# Mutating a minibinder against creatinine amidohydrolase

The target is creatinine amidohydrolase.

Target sequence: MSGMRPWILSEVNFGYVKEHQYEVAVLPLGATEPHNLHLPYGTDMYEGTAIGERICEVAHKQGAKVLLLPTMPYGTETNMNQFPLAMNVNPSTLFLLVTDLVQSLVESGIRKVVLLNSHGGNEFKPLLRELYGKTEAHLFLCNWFRVLSSDDYFQIFEHMDDHAGEMETSLIMACQGHLVDKKEDGTLNADQGAQRPMRFEALQEGWVGITRPWHLLTTNSGSGYPHASTAEKGEQLLEKLTERLAKFLVELSAAEIDASFPFEAG

Starting binder sequence: TLEEILELLDADVLEGASALHRFLNNPEGDSDAMLAKKEEVKKKYQVAFNDYMENAEGDGGPAARASFRRANKALVRELMQ

Modelled complex:
């Protein structure tokens, strides 16, 4: 098995799997959608893959029986349907797909499944509720973009942003830097994004909800400050995420799911 | 200044929140009372930050922005007291 990584399902063969057991599956969930002018449509997929590979590698080397599934490259971006080649999967379809993958893992004896989500439009909390008590699997949701503390975030980044800003651009520079578009002078081919105000106070304040058409909300899909981005910041982000997420995977791999789960034993 | 941060929060909540974080982590010139106040406020800032990061991109984005603005403005006002 020289050259294959045993924590990566797409790299292992049946001969290896036949002789080895896994405790925790990690499913990275992305999307295919615009990310300003300068980032690839596959940004969320690349993010989920990079983070998933790093956290599973470190956890595996610390003794965890973790398995990274192939990244789901499509997600829910109905709000972006008017952008060319935004590849929307409706939430109901996405839930059915993930449910089928979870059932396949259960049939292989895996009872601990981490949904590693890269895309804010993917609303998985209802899925956890839908499947609760209906599957033998225990589902865990991690929106990776929420993992860092504000102090860790601002040790790395200068700006907060919503979409395709400093954080995501830096991460892609670290893992897929050749895909980040630059002008001839070396600066990013990116717009600083802004969000168009809504005409109703109730919508602007958000106590009435609406799906916002992103092509009218933003100029070029971006909402943030990408120009301060560097590959070094992206690597620092990966390191901080890995410290927290690999620790969780190691703990989860070793955990016995008893009658008190997920609480401390009484 | 805290007054400038309040104005910035109204104009651009994300830049205002970034400025507030820088203020909270700059101890220069602070009394012991202000340092203690900043540590207390940082804990609340962290909760607001994580809630925003969770919800910014989805359909809850407007509510997340409004809540984040309100939380940051409340924290600035606490620091002004």
């Amino acid at each position: 098995m020289s050259g294959m990584r045993p924590w990566i399902l797409s790299e292992v063969n049946f001969g290896y799997v036949k002789e080895h057991q896994y405790e925790v599956a990690v499913l990275p969930l992305g999307a295919t959608e615009p990310h300003n002018l300068h980032l690839p449509y596959g940004t969320d997929m690349y993010e989920g893959t990079a983070i998933g590979e790093r956290i599973c590698e470190v956890a595996h080397k610390q003794g965890a029986k973790v398995l990274l599934l192939p990244t789901m490259p499509y997600g829910t971006e109905t709000n972006m349907n008017q952008f060319p080649l935004a590849m929307n999967v409706n939430p109901s379809t996405l839930f059915l797909l993930v449910t089928d993958l979870v059932q396949s893992l259960v049939e292989s004896g895996i009872r601990k499944v981490v949904l590693l989500n890269s895309h804010g439009g993917n609303e998985f909390k209802p899925l956890l509720r839908e499947l609760y008590g209906k599957t033998e699997a225990h589902l865990f949701l991690c929106n990776w973009f929420r993992v860092l503390s504000s102090d860790d975030y601002f040790q790395i980044f200068e700006h907060m942003d919503d979409h395709a800003g400093e954080m995501e651009t830096s991460l892609i520079m670290a893992c897929q830097g050749h895909l980040v578009d630059k002008k001839e002078d070396g600066t990013l081919n990116a717009d600083q994004g802004a969000q168009r105000p809504m005409r109703f106070e109730a919508l602007q304040e958000g106590w009435v909800g609406i799906t916002r058409p992103w092509h009218l909300l933003t100029t070029n899909s971006g909402s943030g400050y990408p120009h301060a981005s560097t590959a070094e910041k992206g690597e620092q982000l990966l390191e901080k995420l890995t410290e927290r997420l690999a620790k969780f995977l190691v703990e989860l791999s070793a955990a016995e799911i008893d009658a008190s789960f997920p609480f401390e034993a009484g | 200044t805290l007054e400038e941060i309040l104005e910035l929060l109204d104009a651009d909540v994300l830049e205002g929140a970034s400025a507030l974080h820088r203020f909270l982590n700059n101890p220069e010139g602070d009394s012991d009372a202000m340092l203690a106040k900043k540590e207390e406020v940082k804990k609340k800032y962290q909760v607001a930050f994580n809630d925003y990061m969770e919800n910014a991109e989805g359909d809850g984005g407007p509510a997340a922005r409004a809540s984040f603005r309100r939380a940051n403005k409340a924290l600035v006002r606490e620091l002004m007291q």

All structures and outcomes here come from computed predictions of the interface, not from binding measurements.

## 1. What does Tyr45→Lys + Ala63→Arg do to the starting binder?

This mutant scores below the start, which remains the current lead. On the binder's third helix, Tyr45 rests against target Ser150 and Phe154, whereas lysine only grazes them. Binder His21 and Gln46 also lose hydrogen bonds to target Asp151 and Ser150, so removing the ring may loosen the whole patch. On the fourth helix, Arg63 keeps alanine's contact with target Gly206.

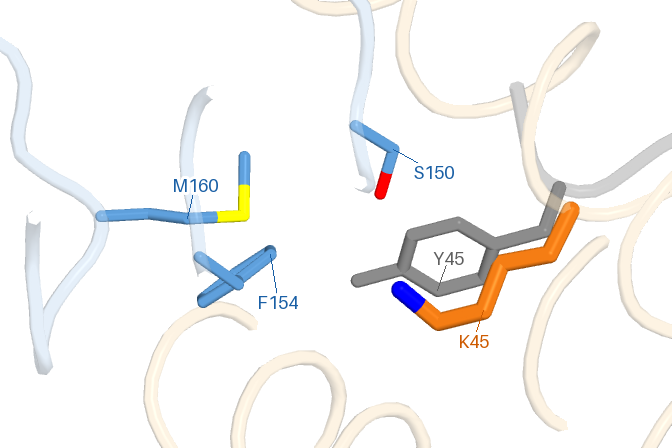
Tyr45→Lys near target Ser150, Phe154 and Met160, with the old side chain gray, the new one orange and target residues blue. In every panel, a dashed line is a polar contact in that particular model; the text follows the consensus of the predictions, so the two can differ.

## 2. How does Ala17→Asp + Glu54→Gln fare?

The pair is expected to reduce affinity and is dropped. Binder Glu54, on the third helix, forms salt bridges with target Lys125 and Arg146. Glutamine keeps a hydrogen bond to target Asn143 but has no charge to offer those basic neighbors, a plausible cost. On the second helix, Asp17 gives up alanine's faint contact with target Met160.

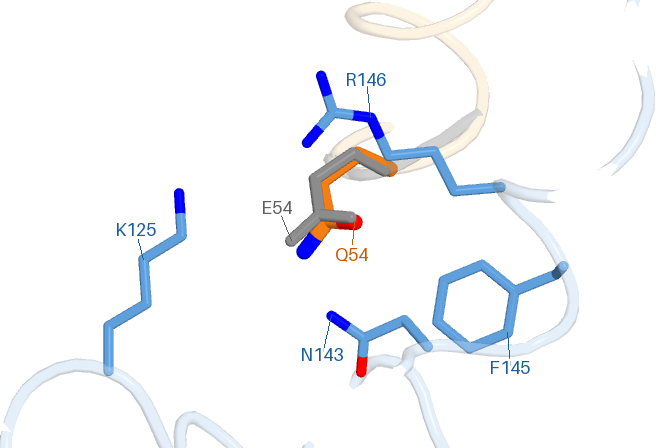
Glu54→Gln beside target Lys125, Asn143, Phe145 and Arg146.

## 3. What follows from Pro62→Ala + Arg65→Tyr?

The mutant scores about level with the current lead, which stays. Both positions lie on the binder's fourth helix. Alanine only brushes target Met198 and Arg212, where proline sits snugly. Tyrosine trades arginine's salt bridge with target Asp162 for hydrogen bonds to Asp162 and Ser223, plus contact with Gln195. Gains and losses may cancel.

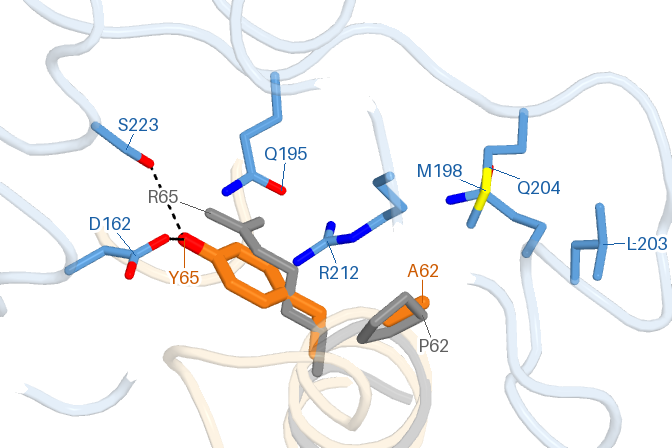
Pro62→Ala + Arg65→Tyr among target Asp162, Gln195, Met198, Arg212 and Ser223.

## 4. Where does Leu14→Ile + Asp59→Phe leave the design?

This combination is computed to be unfavorable and is set aside. Binder Asp59, in the loop between the third and fourth helices, hydrogen-bonds to target Thr211. Phenylalanine lies along target Gly209, Ile210 and Thr211, but its ring cannot make that bond. On the second helix, Ile14 keeps leucine's contact with target Met160 and loses Asp161. Either loss could matter.

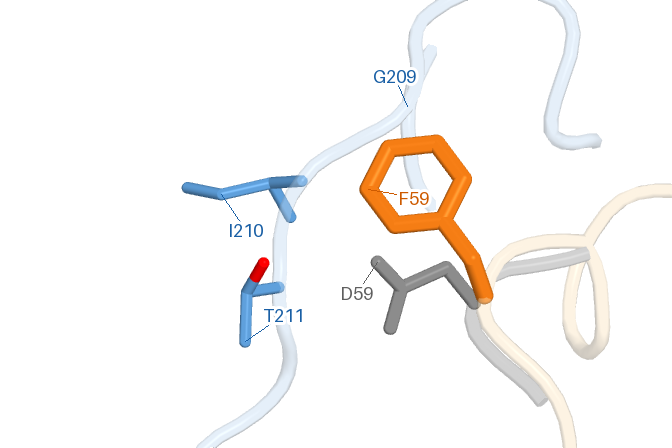
Asp59→Phe next to target Gly209, Ile210 and Thr211.

## 5. What is the effect of Phe49→Trp + Phe68→Met?

These mutations are expected to enhance affinity, and the mutant becomes the current lead. Binder Phe49, on the third helix, nestles among target Ser149, Ser150, Tyr153, Phe154 and Met160. Tryptophan keeps these contacts, and its ring NH allows a new hydrogen bond to the backbone of target Leu148. Met68, on the fourth helix, has less contact with target Met160 than phenylalanine does. Trp49 thus seems the likelier contributor, though it is not tested alone.

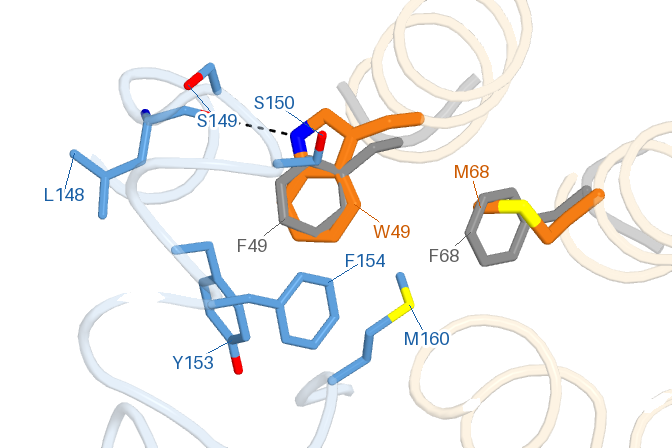
Phe49→Trp + Phe68→Met with target Leu148, Ser150, Tyr153, Phe154 and Met160.

## 6. How does Glu15→Ala + Ser18→Asp compare?

It scores far below the current lead and is discarded. On the binder's second helix, Glu15 hydrogen-bonds to target His159 and touches Tyr225, while alanine reaches neither. Asp18 retains serine's contact with target Phe154 and its bond to the Met160 backbone, but puts a charge beside hydrophobic side chains, where shedding water may be costly. Binder Trp49 also loses its backbone bond to target Leu148.

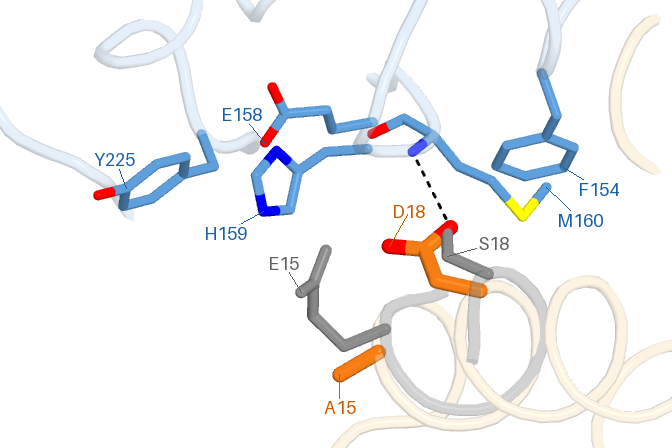
Ser18→Asp + Glu15→Ala near target Phe154, His159, Met160 and Tyr225.

## 7. What happens with Gln46→Asp + Glu57→Gly?

The change is computed to be favorable, and both mutations carry forward. On the binder's third helix, Asp46 keeps a hydrogen bond to target Ser150. It sits near the like-charged target Asp151, which now forms a salt bridge with binder Lys42. In the loop, Gly57 gives up glutamate's bond to target Asn143. Contacts alone do not explain the gain, though glycine may let the loop settle more easily.

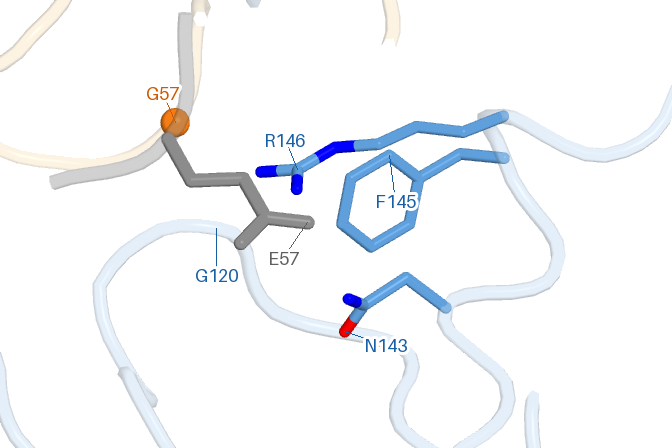
Glu57→Gly near target Gly120, Asn143, Phe145 and Arg146.

## 8. What comes of Thr1→Val + His21→Met?

This mutant scores above the current lead and replaces it. On the binder's second helix, Met21 keeps histidine's contacts with target Ser150 and Phe154 but loses the hydrogen bond to Asp151. A flexible, nonpolar side chain may suit the Phe154 ring better. Binder Asp46 also gains a bond to the target's Ser150 backbone and no longer crowds Asp151. Position 1 makes no lasting target contact with either residue.

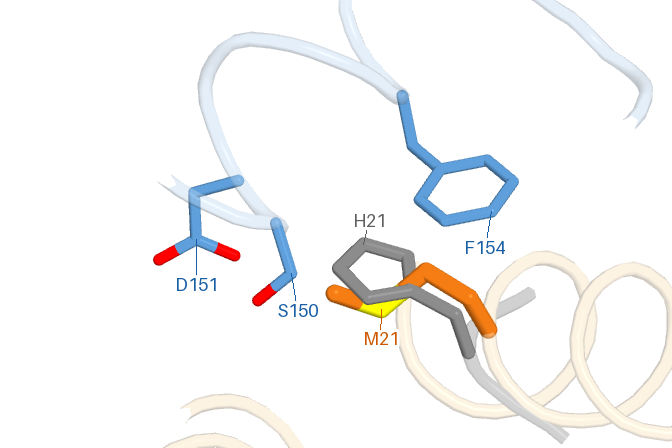
His21→Met beside target Ser150, Asp151 and Phe154.

## 9. What does Glu15→Asp + Ser18→Ala do?

The pair is expected to reduce affinity sharply and is not kept. Binder Asp15 preserves the charge but is shorter than glutamate and loses target His159. Ala18 still touches target Phe154, yet lacks the hydroxyl that bonds to the Met160 backbone. As in mutant 6, the two positions change together, so their effects cannot be separated.

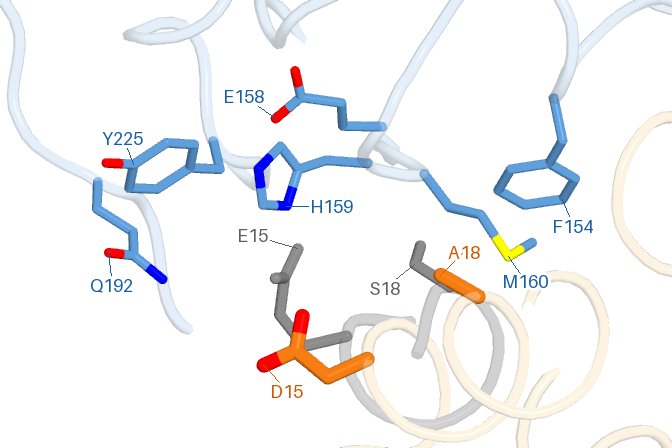
Ser18→Ala + Glu15→Asp near target Phe154, His159, Met160 and Tyr225.

## 10. How does the binder respond to Asp46→Asn + Glu54→Pro?

The result scores below the current lead, which stands. Binder Asn46 reproduces aspartate's hydrogen bonds to target Ser150. Pro54 leans on target Arg146 but forfeits the salt bridge to Lys125, and proline can distort a helix. In the adjoining loop, binder Gly58 loses its backbone bond to target Gly120. Position 54 seems the likelier cause.

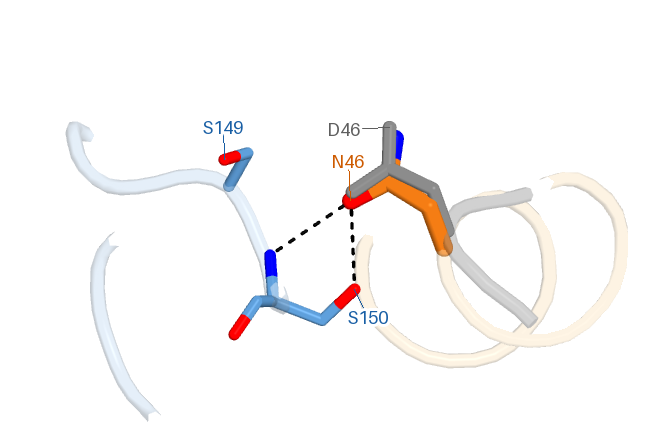
Asp46→Asn next to target Ser149 and Ser150.

## 11. What results from Trp49→Phe + Tyr52→Asn?

This mutant is computed to be strongly unfavorable and is dropped. Phenylalanine at binder position 49 touches the same neighbors as tryptophan but cannot bond to the target's Leu148 backbone. One helical turn along, Asn52 still meets target Met160, though a small polar amide probably covers methionine less well than tyrosine's ring does.

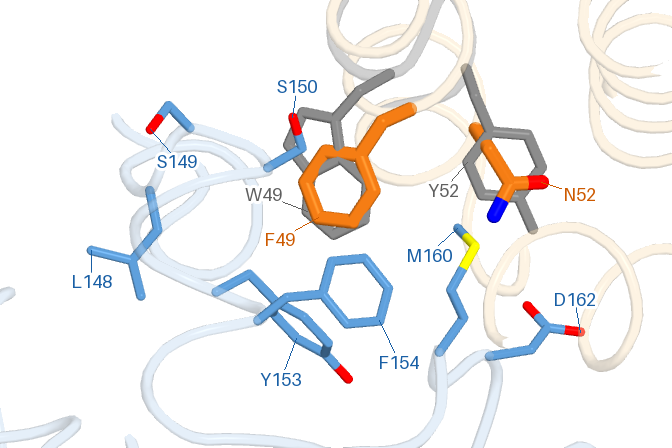
Trp49→Phe + Tyr52→Asn with target Leu148, Tyr153, Phe154, Met160 and Asp162.

## 12. Where does Asn25→Asp + Glu54→Ile land?

It lands below the current lead in score and is set aside. On the binder's second helix, Asn25 only skims target Phe154, while aspartate brings a negative charge close to target Asp151. Ile54 loses the salt bridge to target Lys125 and makes little contact in return. Both changes look electrostatically costly.

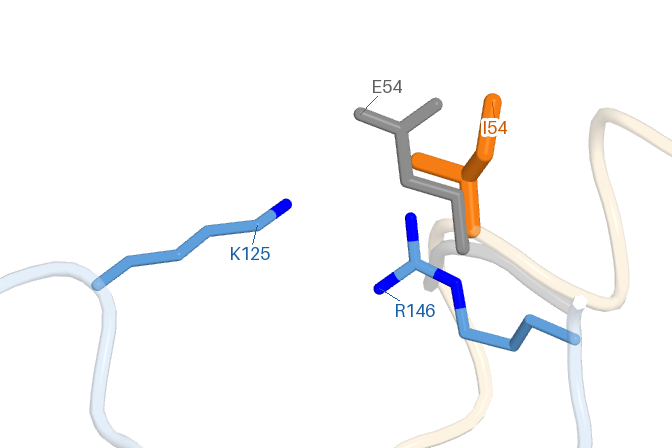
Glu54→Ile near target Lys125 and Arg146.

## 13. What is the outcome of Asp46→Phe + Tyr52→Phe?

A large reduction in affinity is expected, so neither mutation is kept. Binder Phe46 rests on target Ser149 but cannot replace aspartate's hydrogen bonds to Ser150, and binder Met21 loses touch with Ser150 too. Phe52 keeps tyrosine's contact with target Met160. The lost bonds offer the clearer explanation, although the missing tyrosine hydroxyl may also count.

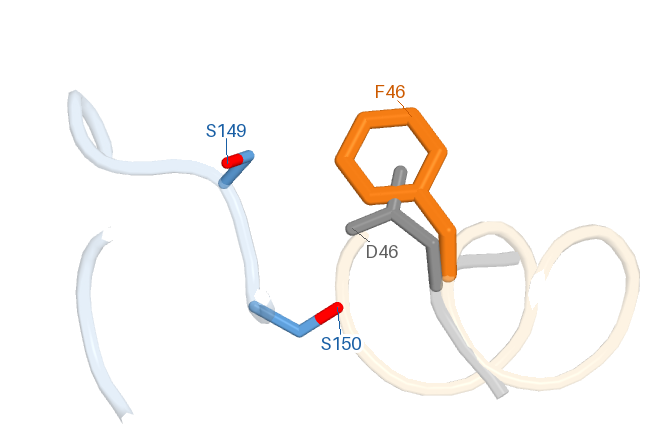
Asp46→Phe beside target Ser149 and Ser150.

## 14. How does Asp59→Tyr + Arg70→Tyr perform?

The substitutions are computed to be unfavorable, and the current lead is unchanged. Binder Asp59 touches target Ile210 and hydrogen-bonds to Thr211, whereas tyrosine finds no stable partner. Binder Gly58 and Pro62 also lose target Gly120 and Met198, respectively, suggesting that the bulky ring unseats the loop. Position 70 stays clear of the target before and after.

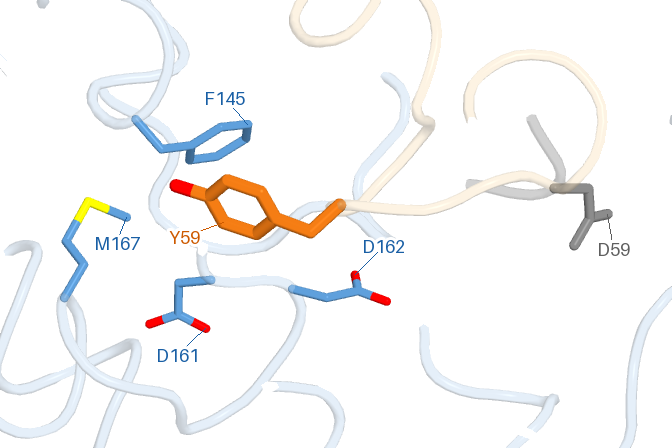
Asp59→Tyr near target Phe145, Asp161, Asp162 and Met167, with the old binder laid onto the new pose.

## 15. What does Glu15→Leu + Gly57→Leu bring?

Predicted affinity is essentially unchanged, so the current lead stays. Binder Leu15 gives up glutamate's hydrogen bond to target His159 and lies against Tyr225, which binder Asp12 now bonds to. Leu57 contacts target Gly120 and Phe145, where glycine offers little. New nonpolar contact may offset the lost bond, which evidently is not indispensable.

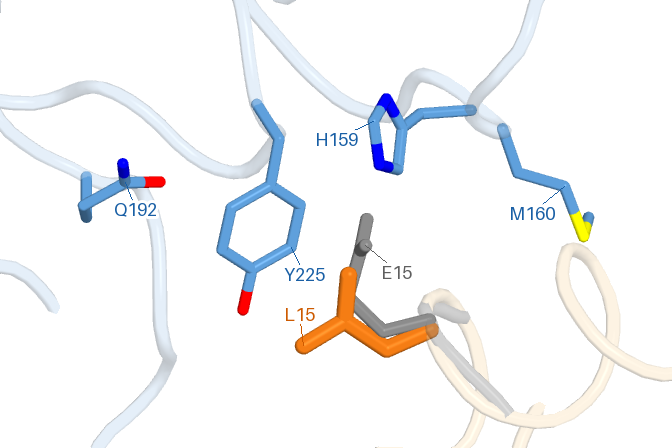
Glu15→Leu near target His159, Met160, Gln192 and Tyr225.

## 16. What happens with Glu15→Gln + Lys42→Val?

The mutant scores below the current lead and is not adopted. Binder Gln15 keeps the hydrogen bond to target His159 and touches Tyr225. On the third helix, Val42 loses lysine's fleeting contact with target Asp151. These contacts do not readily explain the drop, though losing a positive charge near Asp151 might contribute.

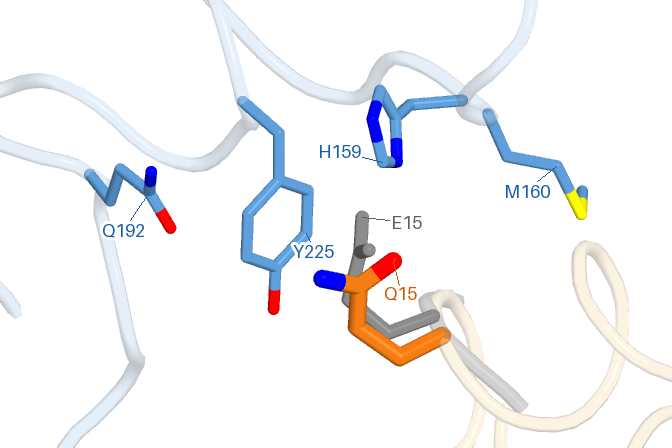
Glu15→Gln near target His159, Met160, Gln192 and Tyr225.

## The resulting design

Mutant 8 is the best overall, scoring far above the start with a confidently predicted interface. It carries Thr1→Val + His21→Met + Gln46→Asp + Phe49→Trp + Glu57→Gly + Phe68→Met.

Final binder sequence: VLEEILELLDADVLEGASALMRFLNNPEGDSDAMLAKKEEVKKKYDVAWNDYMENAGGDGGPAARASMRRANKALVRELMQ

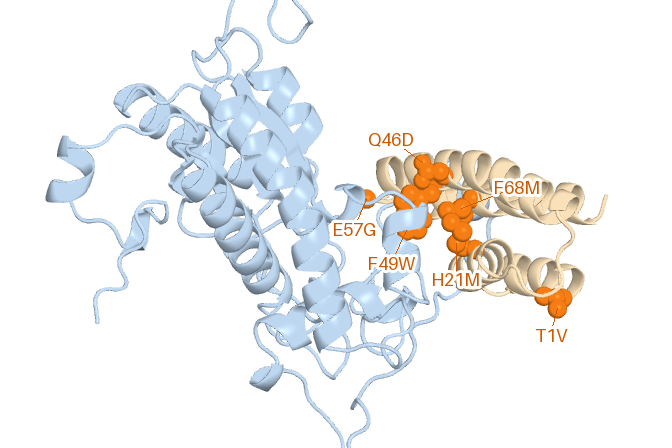
The whole final complex, with the target pale blue, the binder pale orange and side chains that differ from the start as orange spheres.

## What does this target want from a binder?

Because every mutant changes two positions, preferences for single residues are inferences. The predictions favor aromatic and nonpolar cover over target Ser150, Tyr153, Phe154 and Met160, supplied by binder Trp49, Tyr45, Tyr52 and Met21. Tryptophan suits position 49 by also bonding to the target's Leu148 backbone.

Around this core, they favor small hydrogen-bonding side chains on the binder: Ser18 for the target's Met160 backbone, Asp46 for Ser150 and Asp59 for Thr211. Binder position 54 does best as glutamate, facing target Lys125. Glu15 is retained against target His159, although leucine is tolerated there alongside Leu57. Positions 62 and 65 also accept a paired change.

The predictions disfavor aromatic rings at binder positions 46 and 59, uncharged residues at 54, lysine at 45 and an added acid at 25, near target Asp151. The steepest computed losses come from mutants that replace Tyr52, or Ser18 together with Glu15.